Mutating a minibinder against an NAD(P)-dependent oxidoreductase

The target is an NAD(P)-dependent oxidoreductase from Actinomycetes: MTALMTGLDVRDRLVVLVGGGDVTARRAARLRDAGAVLRIVAPRLSDTMVGLLDSLAEETDSSGRVPAVTWIPRRYRESDLDGAWLVHTATGVDLVDAEVAAAADRLRIWCVDAGHAG

The starting binder has 92 residues: QIKVSPKTAIVTIRLPNGDPVVFFVKKDGKASLGYIENVLKNIFPELSKDNIIYFRIKANGKERYAKHKDLAKVLAELIKDGNVTIDVEYKQ

Backbone model:
């Protein structure tokens, strides 16, 4: 086995979530439990995701100065990765997920393609 | 139509480039002026720039105008009335 298994400390770090469905909502909840700051990029959100964001209203990072979650209600574009340490993508559209992964590789951002990871 | 709990308001800010950014706040007034100021500084790091003339703020059928120094205060007041949309007007 040549893969390195590690845990990432995401506390107070920007994680970009591309996609607004239930897979992304479950990841967002876990990432918030770990203290990540989230930028969600999706034209629409599932009811589960809306409920999550409602429950997270006015939450911040540990400094109290950075909002814990923001939503960009449109399709992904590469500039959405600005400032990200990690990107998670699960849009249900293979081309978009591949574009996210390719951009992350060029920008040296760790990428999780949750459409294949489950 | 996004349905949130009755104590939550949705704020949409249309950035200078036309992009919308959305965040969720609580209506109960404990969304302090400090929280609102911090959110705006993170979304608009250039908030004090001279090229911004005013902000047009729409809430519950009403329209208000604010300059950058008053934006957080006006927003904090209007959130109590429901969802808020903010547009930025620029110096040409």
């Amino acid at each position: 086995m040549t893969a390195l298994m590690t845990g990432l400390d995401v506390r107070d770090r920007l994680v970009v979530l591309v996609g607004g469905g239930d897979v992304t909502a479950r990841r967002a909840a876990r990432l918030r439990d770990a203290g990540a700051v989230l930028r969600i990029v999706a034209p629409r959100l599932s009811d589960t995701m809306v409920g999550l964001l409602d429950s997270l209203a006015e939450e911040t990072d540990s400094s109290g100065r950075v909002p814990a979650v923001t939503w960009i209600p449109r399709r992904y574009r590469e500039s959405d990765l600005d400032g990200a340490w990690l990107v998670h993508t699960a849009t249900g559209v293979d081309l978009v997920d591949a574009e996210v992964a390719a951009a992350a590789d060029r920008l040296r951002i760790w990428c999780v393609d949750a459409g294949h990871a489950g | 139509q996004i349905k949130v709990s009755p104590k939550t308001a949705i704020v949409t800010i249309r950035l200078p480039n036309g992009d919308p950014v959305v965040f969720f706040v609580k209506k109960d007034g404990k969304a302090s002026l400090g929280y609102i100021e911090n959110v705006l500084k993170n979304i608009f790091p250039e908030l004090s720039k001279d090229n911004i003339i005013y902000f047009r703020i729409k809430a519950n059928g009403k329209e208000r105008y604010a300059k950058h120094k008053d934006l957080a205060k006006v927003l904090a007041e209007l959130i109590k009335d429901g969802n808020v949309t903010i547009d930025v007007e620029y110096k040409q």

Every structure and outcome here comes from computed predictions, not from measurements.

Trial 1. Problem: The binder's Val25 rests against target Glu58, which its Lys30 only grazes. Is Val25 to Leu with Lys30 to Asn an upgrade over the parent sequence, the best design so far? Solution: No, it is predicted to be a sideways move, and the starting design remains the parent. Both new residues meet Glu58 as the old ones do, so the extra carbon and lost charge seem to matter little.

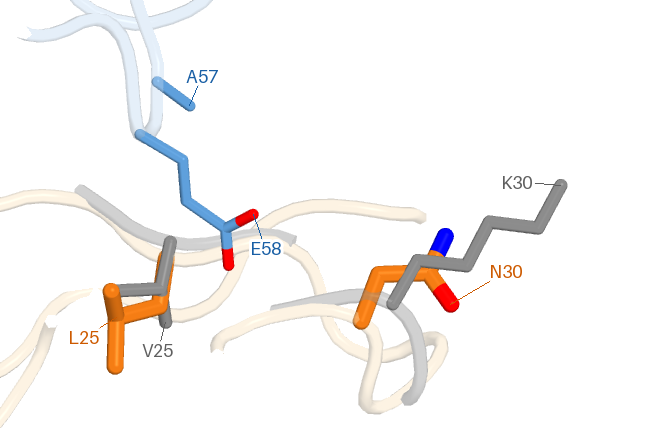
Val25 to Leu and Lys30 to Asn near target Ala57 and Glu58, with old side chains gray, new ones orange and target residues blue. Here and below, any dashes link polar atoms that lie close in one sampled model; the discussion ignores those that don't recur across predictions.

Trial 2. Problem: Binder Val22 pairs its backbone with target Trp71 and touches that residue and Pro73. Binder Phe24, on the same strand, covers Leu53, Asp54 and Ala57 of a target helix and pairs backbones with Glu58. Which way does binding move with Val22 to Ile and Phe24 to Gly? Solution: Neither way in the prediction, so the parent stands. Ile22 keeps valine's contacts, while Gly24 retains only the backbone hydrogen bond. The ring appears dispensable, though a new bond from binder Tyr35 to the backbone of target Glu59 may compensate.

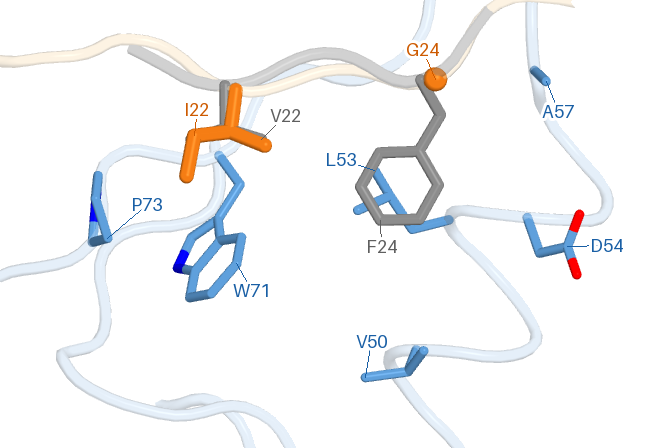
Val22 to Ile and Phe24 to Gly, with target Leu53, Asp54, Ala57, Trp71 and Pro73.

Trial 3. Problem: Binder Asp19 forms salt bridges with target Arg74 and Arg77, and binder Val21 touches target Thr70. Do Asp19 to Lys and Val21 to His weaken or strengthen the association? Solution: They are expected to do neither and are dropped. Lys19 sits near the like charge of Arg74 but bridges to target Asp80, and both new residues reach target Ile72. These gains may offset the lost bridges.

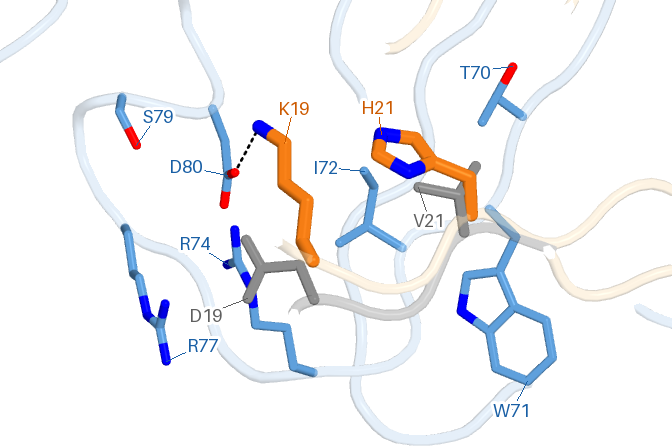
Asp19 to Lys and Val21 to His, with target Thr70, Ile72, Arg74, Arg77 and Asp80.

Trial 4. Problem: Binder Asp19 again faces the two target arginines, and Phe24 the target helix. Is binding lower or higher after Asp19 to Tyr and Phe24 to Lys? Solution: Predicted binding is far lower, and the parent stays. No reliable complex emerges, so the new contacts are unknown. Losing the salt bridges while placing a charge beside target Leu53 could be costly.

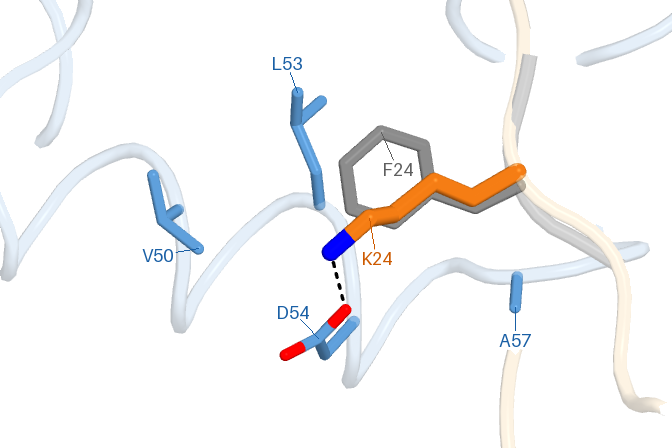
Phe24 to Lys, with target Val50, Leu53, Asp54 and Ala57.

Trial 5. Problem: Binder Lys3 just brushes target Val50, while Tyr35, on the binder's first helix, lies against target Glu58 and Thr60. Are Lys3 to Leu and Tyr35 to Arg worth making? Solution: Not for binding, as no change is expected. Leu3 remains peripheral, and Arg35 moves to Arg65 and Pro67 in a target loop, apparently trading one patch for a comparable one.

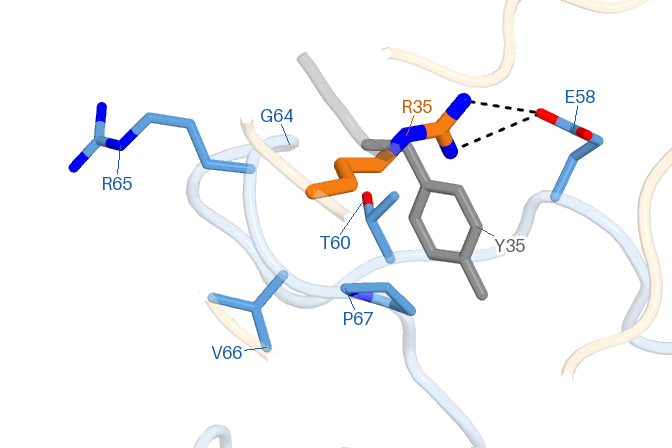
Tyr35 to Arg, with the old binder overlaid on the new pose beside target Glu58, Thr60, Arg65 and Pro67.

Trial 6. Problem: Binder Ile2 nestles against target Val50 and Trp71, and Phe24 covers the target helix. Would Ile2 to Met and Phe24 to Trp be worth keeping? Solution: Not especially, since modelled binding hardly changes. Met2 serves the same hydrophobic patch. Trp24 reaches Trp71 but loses the backbone bond to target Glu58, perhaps an even exchange.

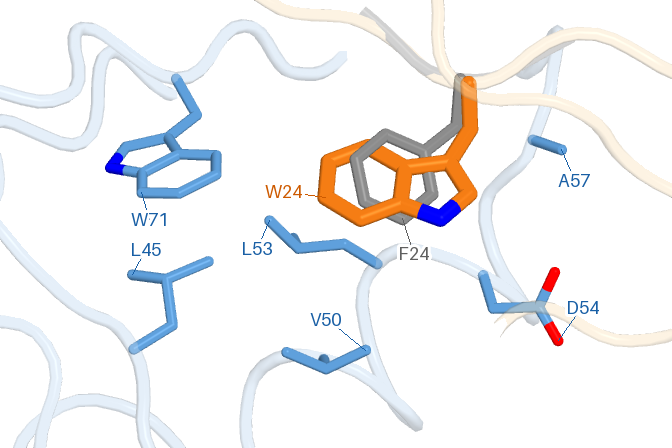
Phe24 to Trp, with target Leu53, Asp54, Ala57 and Trp71.

Trial 7. Problem: Binder Asn42 hydrogen-bonds to the backbone of target Arg65 and touches the neighboring Val66 and Pro67. Binder Arg64 has no lasting contact. Is Asn42 to Arg with Arg64 to Tyr an upgrade? Solution: No, the prediction is level with the parent, which stays. Arg42 keeps the packing, loses the hydrogen bond and approaches the like charge of target Arg39, at little apparent cost. Tyr64 finds no steady partner.

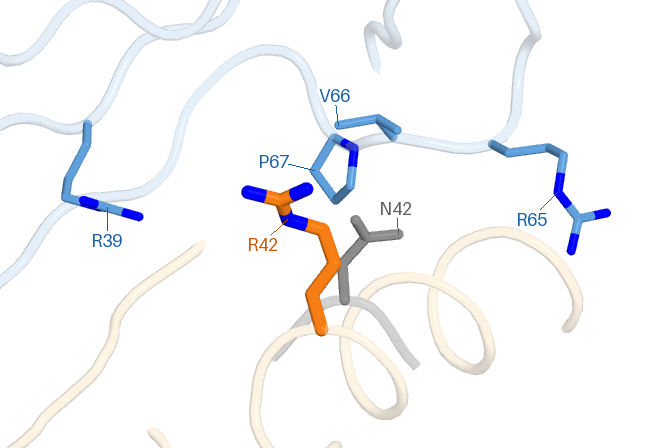
Asn42 to Arg, with target Arg39, Arg65, Val66 and Pro67.

Trial 8. Problem: Thr8, on the binder's first strand, hydrogen-bonds to target Asp54. Binder Lys26 lies against target Ala57 and Glu58, its backbone bonding to the latter. In which direction do Thr8 to Val and Lys26 to Arg move binding? Solution: Upward: predicted binding improves, and this variant becomes the parent sequence. The binder shifts, placing Val8 against Ala57 and Glu58, while Arg26 bonds to the target backbone at Glu58 and Thr60. Binder Ser5 also gains a bond to Glu58. Valine's nonpolar surface and arginine's several hydrogen-bond donors could both help, but their shares cannot be separated.

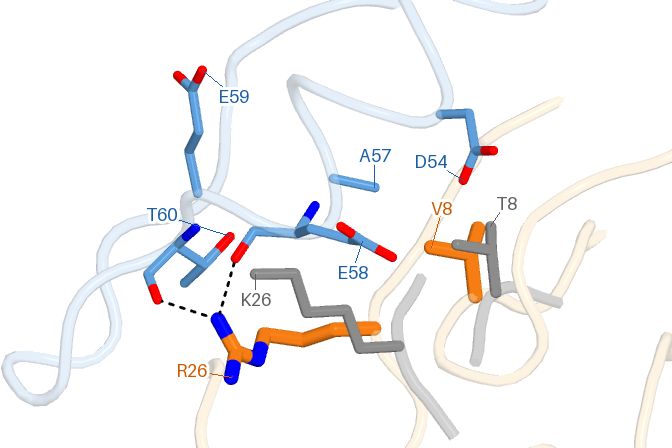
Thr8 to Val and Lys26 to Arg, with target Asp54, Ala57, Glu58 and Thr60.

Trial 9. Problem: Binder Asn17 skims target Arg77, and binder Arg26 holds the target backbone at Glu58 and Thr60. Do Asn17 to Glu and Arg26 to Glu weaken or strengthen the association? Solution: They weaken it greatly in the prediction and are discarded. The binder cannot be placed with confidence. Plausibly, Glu26 is repelled by target Glu58 and Glu59 and cannot replace arginine as a hydrogen-bond donor, though Glu17 may also contribute.

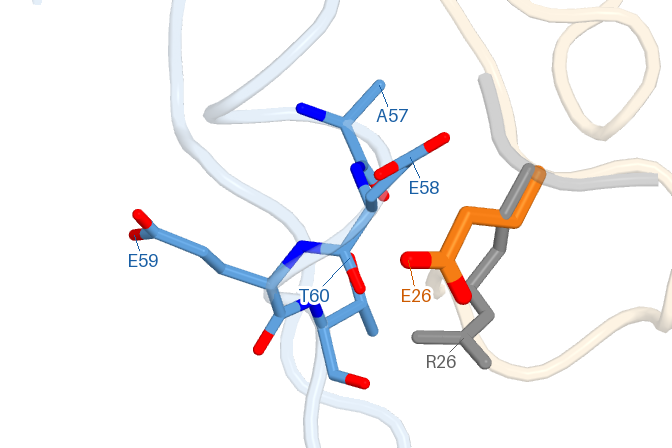
Arg26 to Glu, overlaid on the parent's pose beside target Glu58, Glu59 and Thr60.

Trial 10. Problem: Val4, in the binder's opening loop, touches target Asp54, while Arg26 bonds to the end of the target helix. Is binding lower or higher after Val4 to Leu and Arg26 to Lys? Solution: Lower, as computed, so the parent is retained. Leu4 still meets Asp54, but Lys26 engages target Glu58 without Thr60. Binder Ile2 also loses target Trp71, and binder Val8 loses Glu58. Either mutation could be loosening this region.

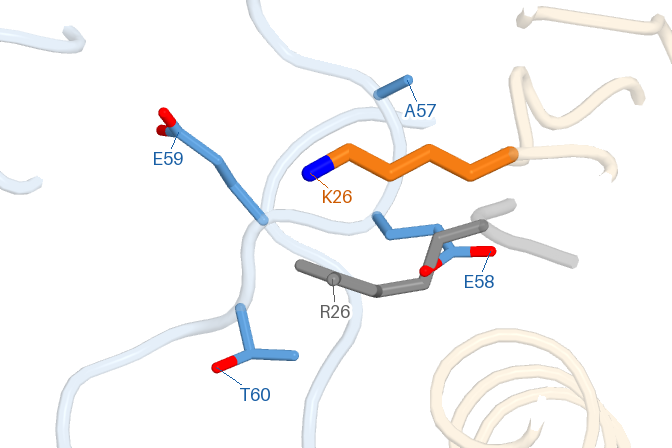
Arg26 to Lys, with target Ala57, Glu58 and Thr60.

Trial 11. Problem: Binder Lys7 scarcely reaches target Glu58, and binder Phe23 rests on target Thr70. Are Lys7 to Pro and Phe23 to Tyr worth making? Solution: Probably not, as binding is predicted to fall sharply. Pro7 has no steady contact and Tyr23 adds target Pro67, but the binder shifts, and its Ile2 and Val4 leave target Val50, Trp71 and Asp54. A rigid proline may redirect the opening loop, or the added hydroxyl may fit poorly.

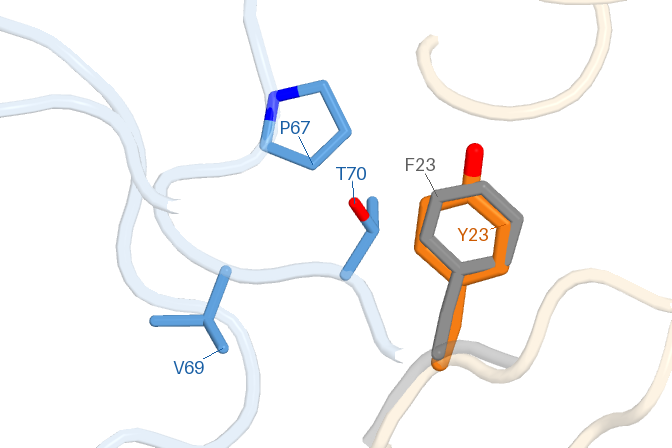
Phe23 to Tyr, with target Pro67, Val69 and Thr70.

Trial 12. Problem: Binder Val22 sits on target Trp71 and Pro73, while binder Ala31 grazes target Gly64. Would Val22 to Phe and Ala31 to Gln be worth keeping? Solution: Not especially, because predicted binding barely moves. Phe22 preserves the packing and backbone pairing, suggesting room for a larger hydrophobic group. Gln31 bonds to the backbone of target Ser62 without evident benefit.

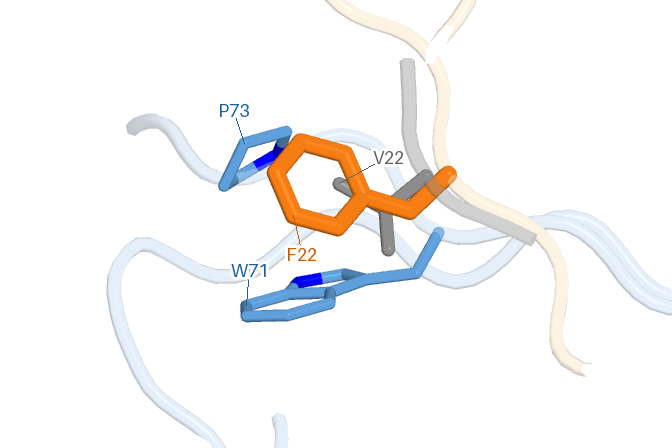
Val22 to Phe, with target Trp71 and Pro73.

Trial 13. Problem: In the present parent, Phe24 touches target Leu53 and Val39 touches target Thr70. Is Phe24 to Met with Val39 to Ala an upgrade? Solution: No, it is modelled as a sideways move and is not adopted. In a shifted pose, Met24 keeps Leu53, adds target Ala57 and pairs backbones with target Glu58, while Ala39 nearly loses touch with the target. The gains and losses may cancel.

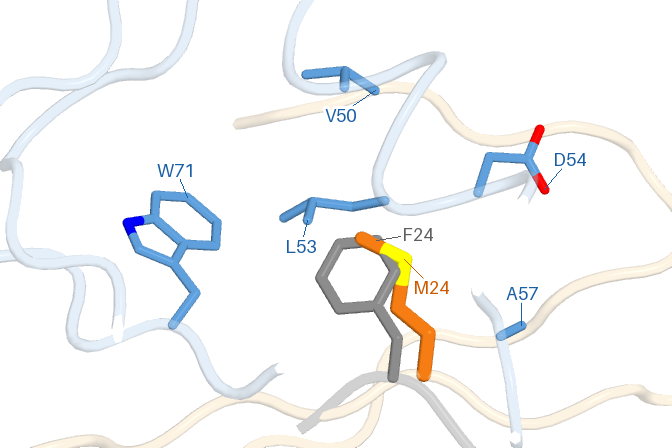
Phe24 to Met, with target Leu53, Asp54 and Ala57.

Trial 14. Problem: Binder Ile2 and Val22 share target Trp71 and also touch target Val50 and Pro73, respectively. Which way does binding move with Ile2 to Phe and Val22 to Ser? Solution: Downward: computed binding deteriorates, and the parent stands. Both positions keep their partners, so those contacts do not explain the drop. However, the binder shifts, its Val4 leaving target Asp54 and its Ser5 and Val8 losing contacts with target Glu58. Small, polar serine may cover the tryptophan poorly, or the bulkier Phe2 may displace the loop.

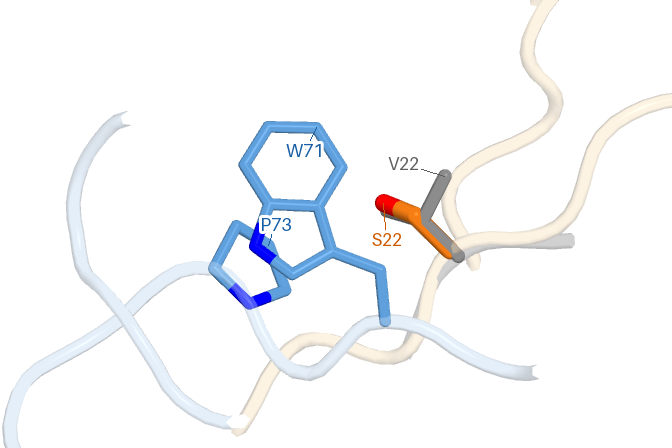
Val22 to Ser, with target Trp71 and Pro73.

Trial 15. Problem: Binder Val22 covers target Trp71 and Pro73, and binder Arg26 bonds to target Glu58 and Thr60. Do Val22 to Glu and Arg26 to Met weaken or strengthen the association? Solution: They are predicted to weaken it severely, and neither is kept. There is no trustworthy pose to inspect. A charge on a hydrophobic patch and the loss of a positive group beside acidic residues are both plausible causes.

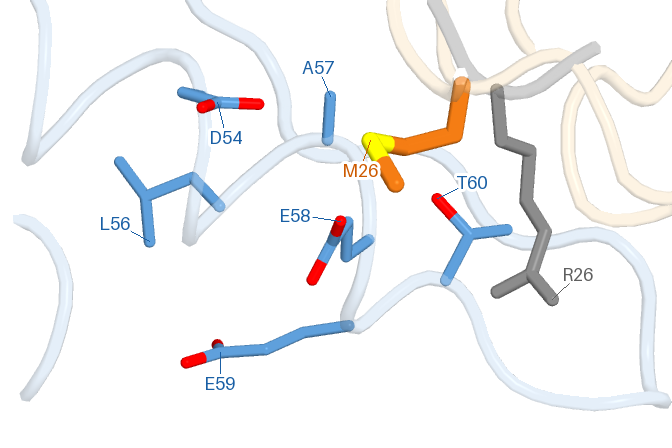
Arg26 to Met, overlaid on the parent's pose beside target Ala57, Glu58, Glu59 and Thr60.

Trial 16. Problem: Binder Phe23 and Phe24 touch target Thr70 and Leu53, respectively. Is binding lower or higher after Phe23 to Leu and Phe24 to Tyr? Solution: Much lower in the prediction, leaving the parent in place. Leu23 adds target Pro67 and Tyr24 spreads over the target helix, but the pose shifts, disturbing the hold of binder Ser5, Val8 and Arg26 on target Glu58. Both variants that replace Phe23 fare badly, suggesting that it helps seat the binder, although neither changes it alone.

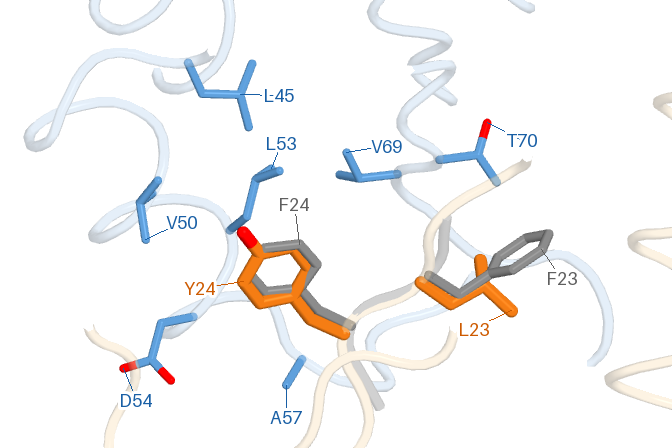
Phe23 to Leu and Phe24 to Tyr, with target Leu53, Asp54, Ala57 and Thr70.

Trial 17. Problem: Binder Arg26 bonds to the target backbone at Glu58 and Thr60, while binder Asn42 now only brushes target Arg39. Are Arg26 to Lys and Asn42 to His worth making? Solution: Probably, yes. A gain in binding is predicted, and this becomes the parent sequence. Lys26 simply rests on Glu58, but His42 settles on target Leu14, Val37 and Ala68. Along the same binder helix, Asn38 bonds to the backbone of target Val66 and Val39 meets Ala68. Since Lys26 accompanies a decline in trial 10, the histidine ring covering a nonpolar patch is the likelier explanation, though it is not tested alone.

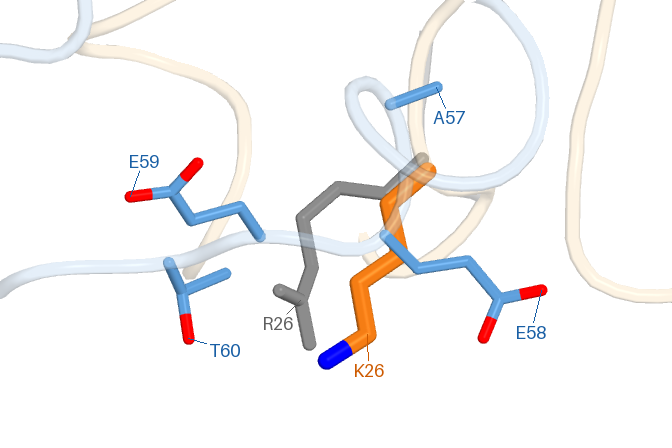
Arg26 to Lys, with target Ala57, Glu58, Glu59 and Thr60.

Trial 18. Problem: Binder Val25 lightly touches target Ala57, and Ile52, in a binder loop, has no steady contact. Would Val25 to Ala and Ile52 to Asn be worth keeping? Solution: Not especially, as expected binding is about the same. Ala25 and Asn52 are just as peripheral, which probably explains the result, although binder Lys26 gains a bond to the backbone of target Glu58.

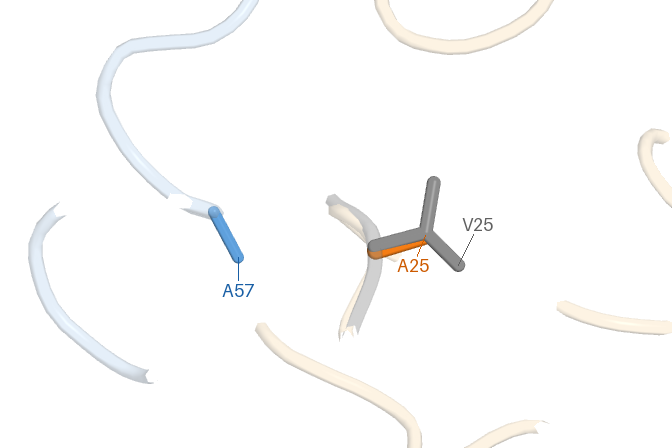
Val25 to Ala, with target Ala57.

Trial 19. Problem: Binder Val25 still grazes target Ala57, and Val88, on the binder's fifth strand, has no lasting partner on the target. Is Val25 to Ala with Val88 to Thr an upgrade? Solution: No, a sideways move is predicted, and the parent stays. Ala25 keeps the faint contact, Thr88 gains none, and the extra bond from binder Lys26 recurs. Neither mutated side chain seems important to the interface.

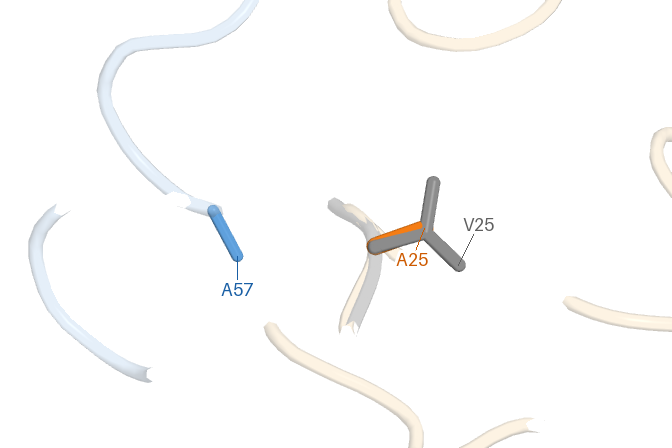
Val25 to Ala beside target Ala57.

The best design comes from trial 17 and is predicted to bind better than the start, with a confidently modelled interface. It carries Thr8 to Val and Asn42 to His, position 26 having returned to lysine: QIKVSPKVAIVTIRLPNGDPVVFFVKKDGKASLGYIENVLKHIFPELSKDNIIYFRIKANGKERYAKHKDLAKVLAELIKDGNVTIDVEYKQ

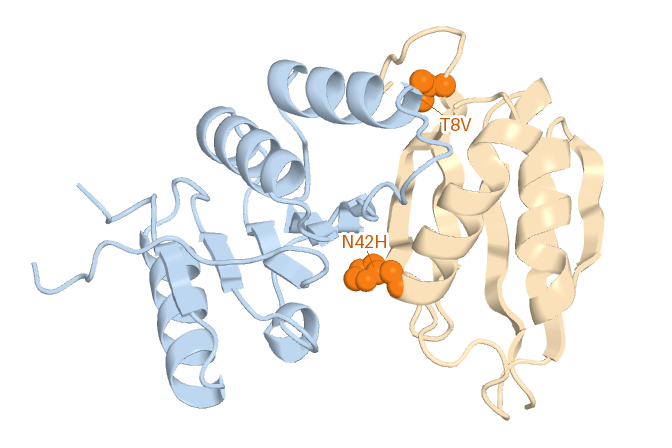
The final complex, with the target pale blue, the binder pale orange and side chains that differ from the start as orange spheres.

The predictions favor a binder that pairs a strand with target Trp71 and holds the surfaces on either side. At the center, binder position 22 suits a hydrophobic residue, whether Val, Ile or Phe, and Ile or Met at position 2 covers target Val50 and Trp71. Along the target helix, the favored arrangement has binder Val4 on Asp54, Ser5 bonding to Asp54 and Glu58, a small nonpolar Val8 on Ala57 and Glu58, and Lys or Arg at position 26 near the acidic end. On the other side, binder His42 covers target Leu14, Val37 and Ala68, supported by binder Tyr35, Asn38 and Val39. Binder Asp19 pairs with target Arg74 and Arg77, though lysine there can find another partner.

Because the mutations come in pairs, the cautions are inferences. The predictions disfavor polar or acidic residues at binder position 22, loss of the positive charge at 26, replacement of Phe23, and changes that pull the opening loop off the target. Position 24 accepts Gly, Trp or Met, whereas the variants with Lys or Tyr there fare badly. Extra contacts at one position seem to offer little when they cost the binder its hold elsewhere.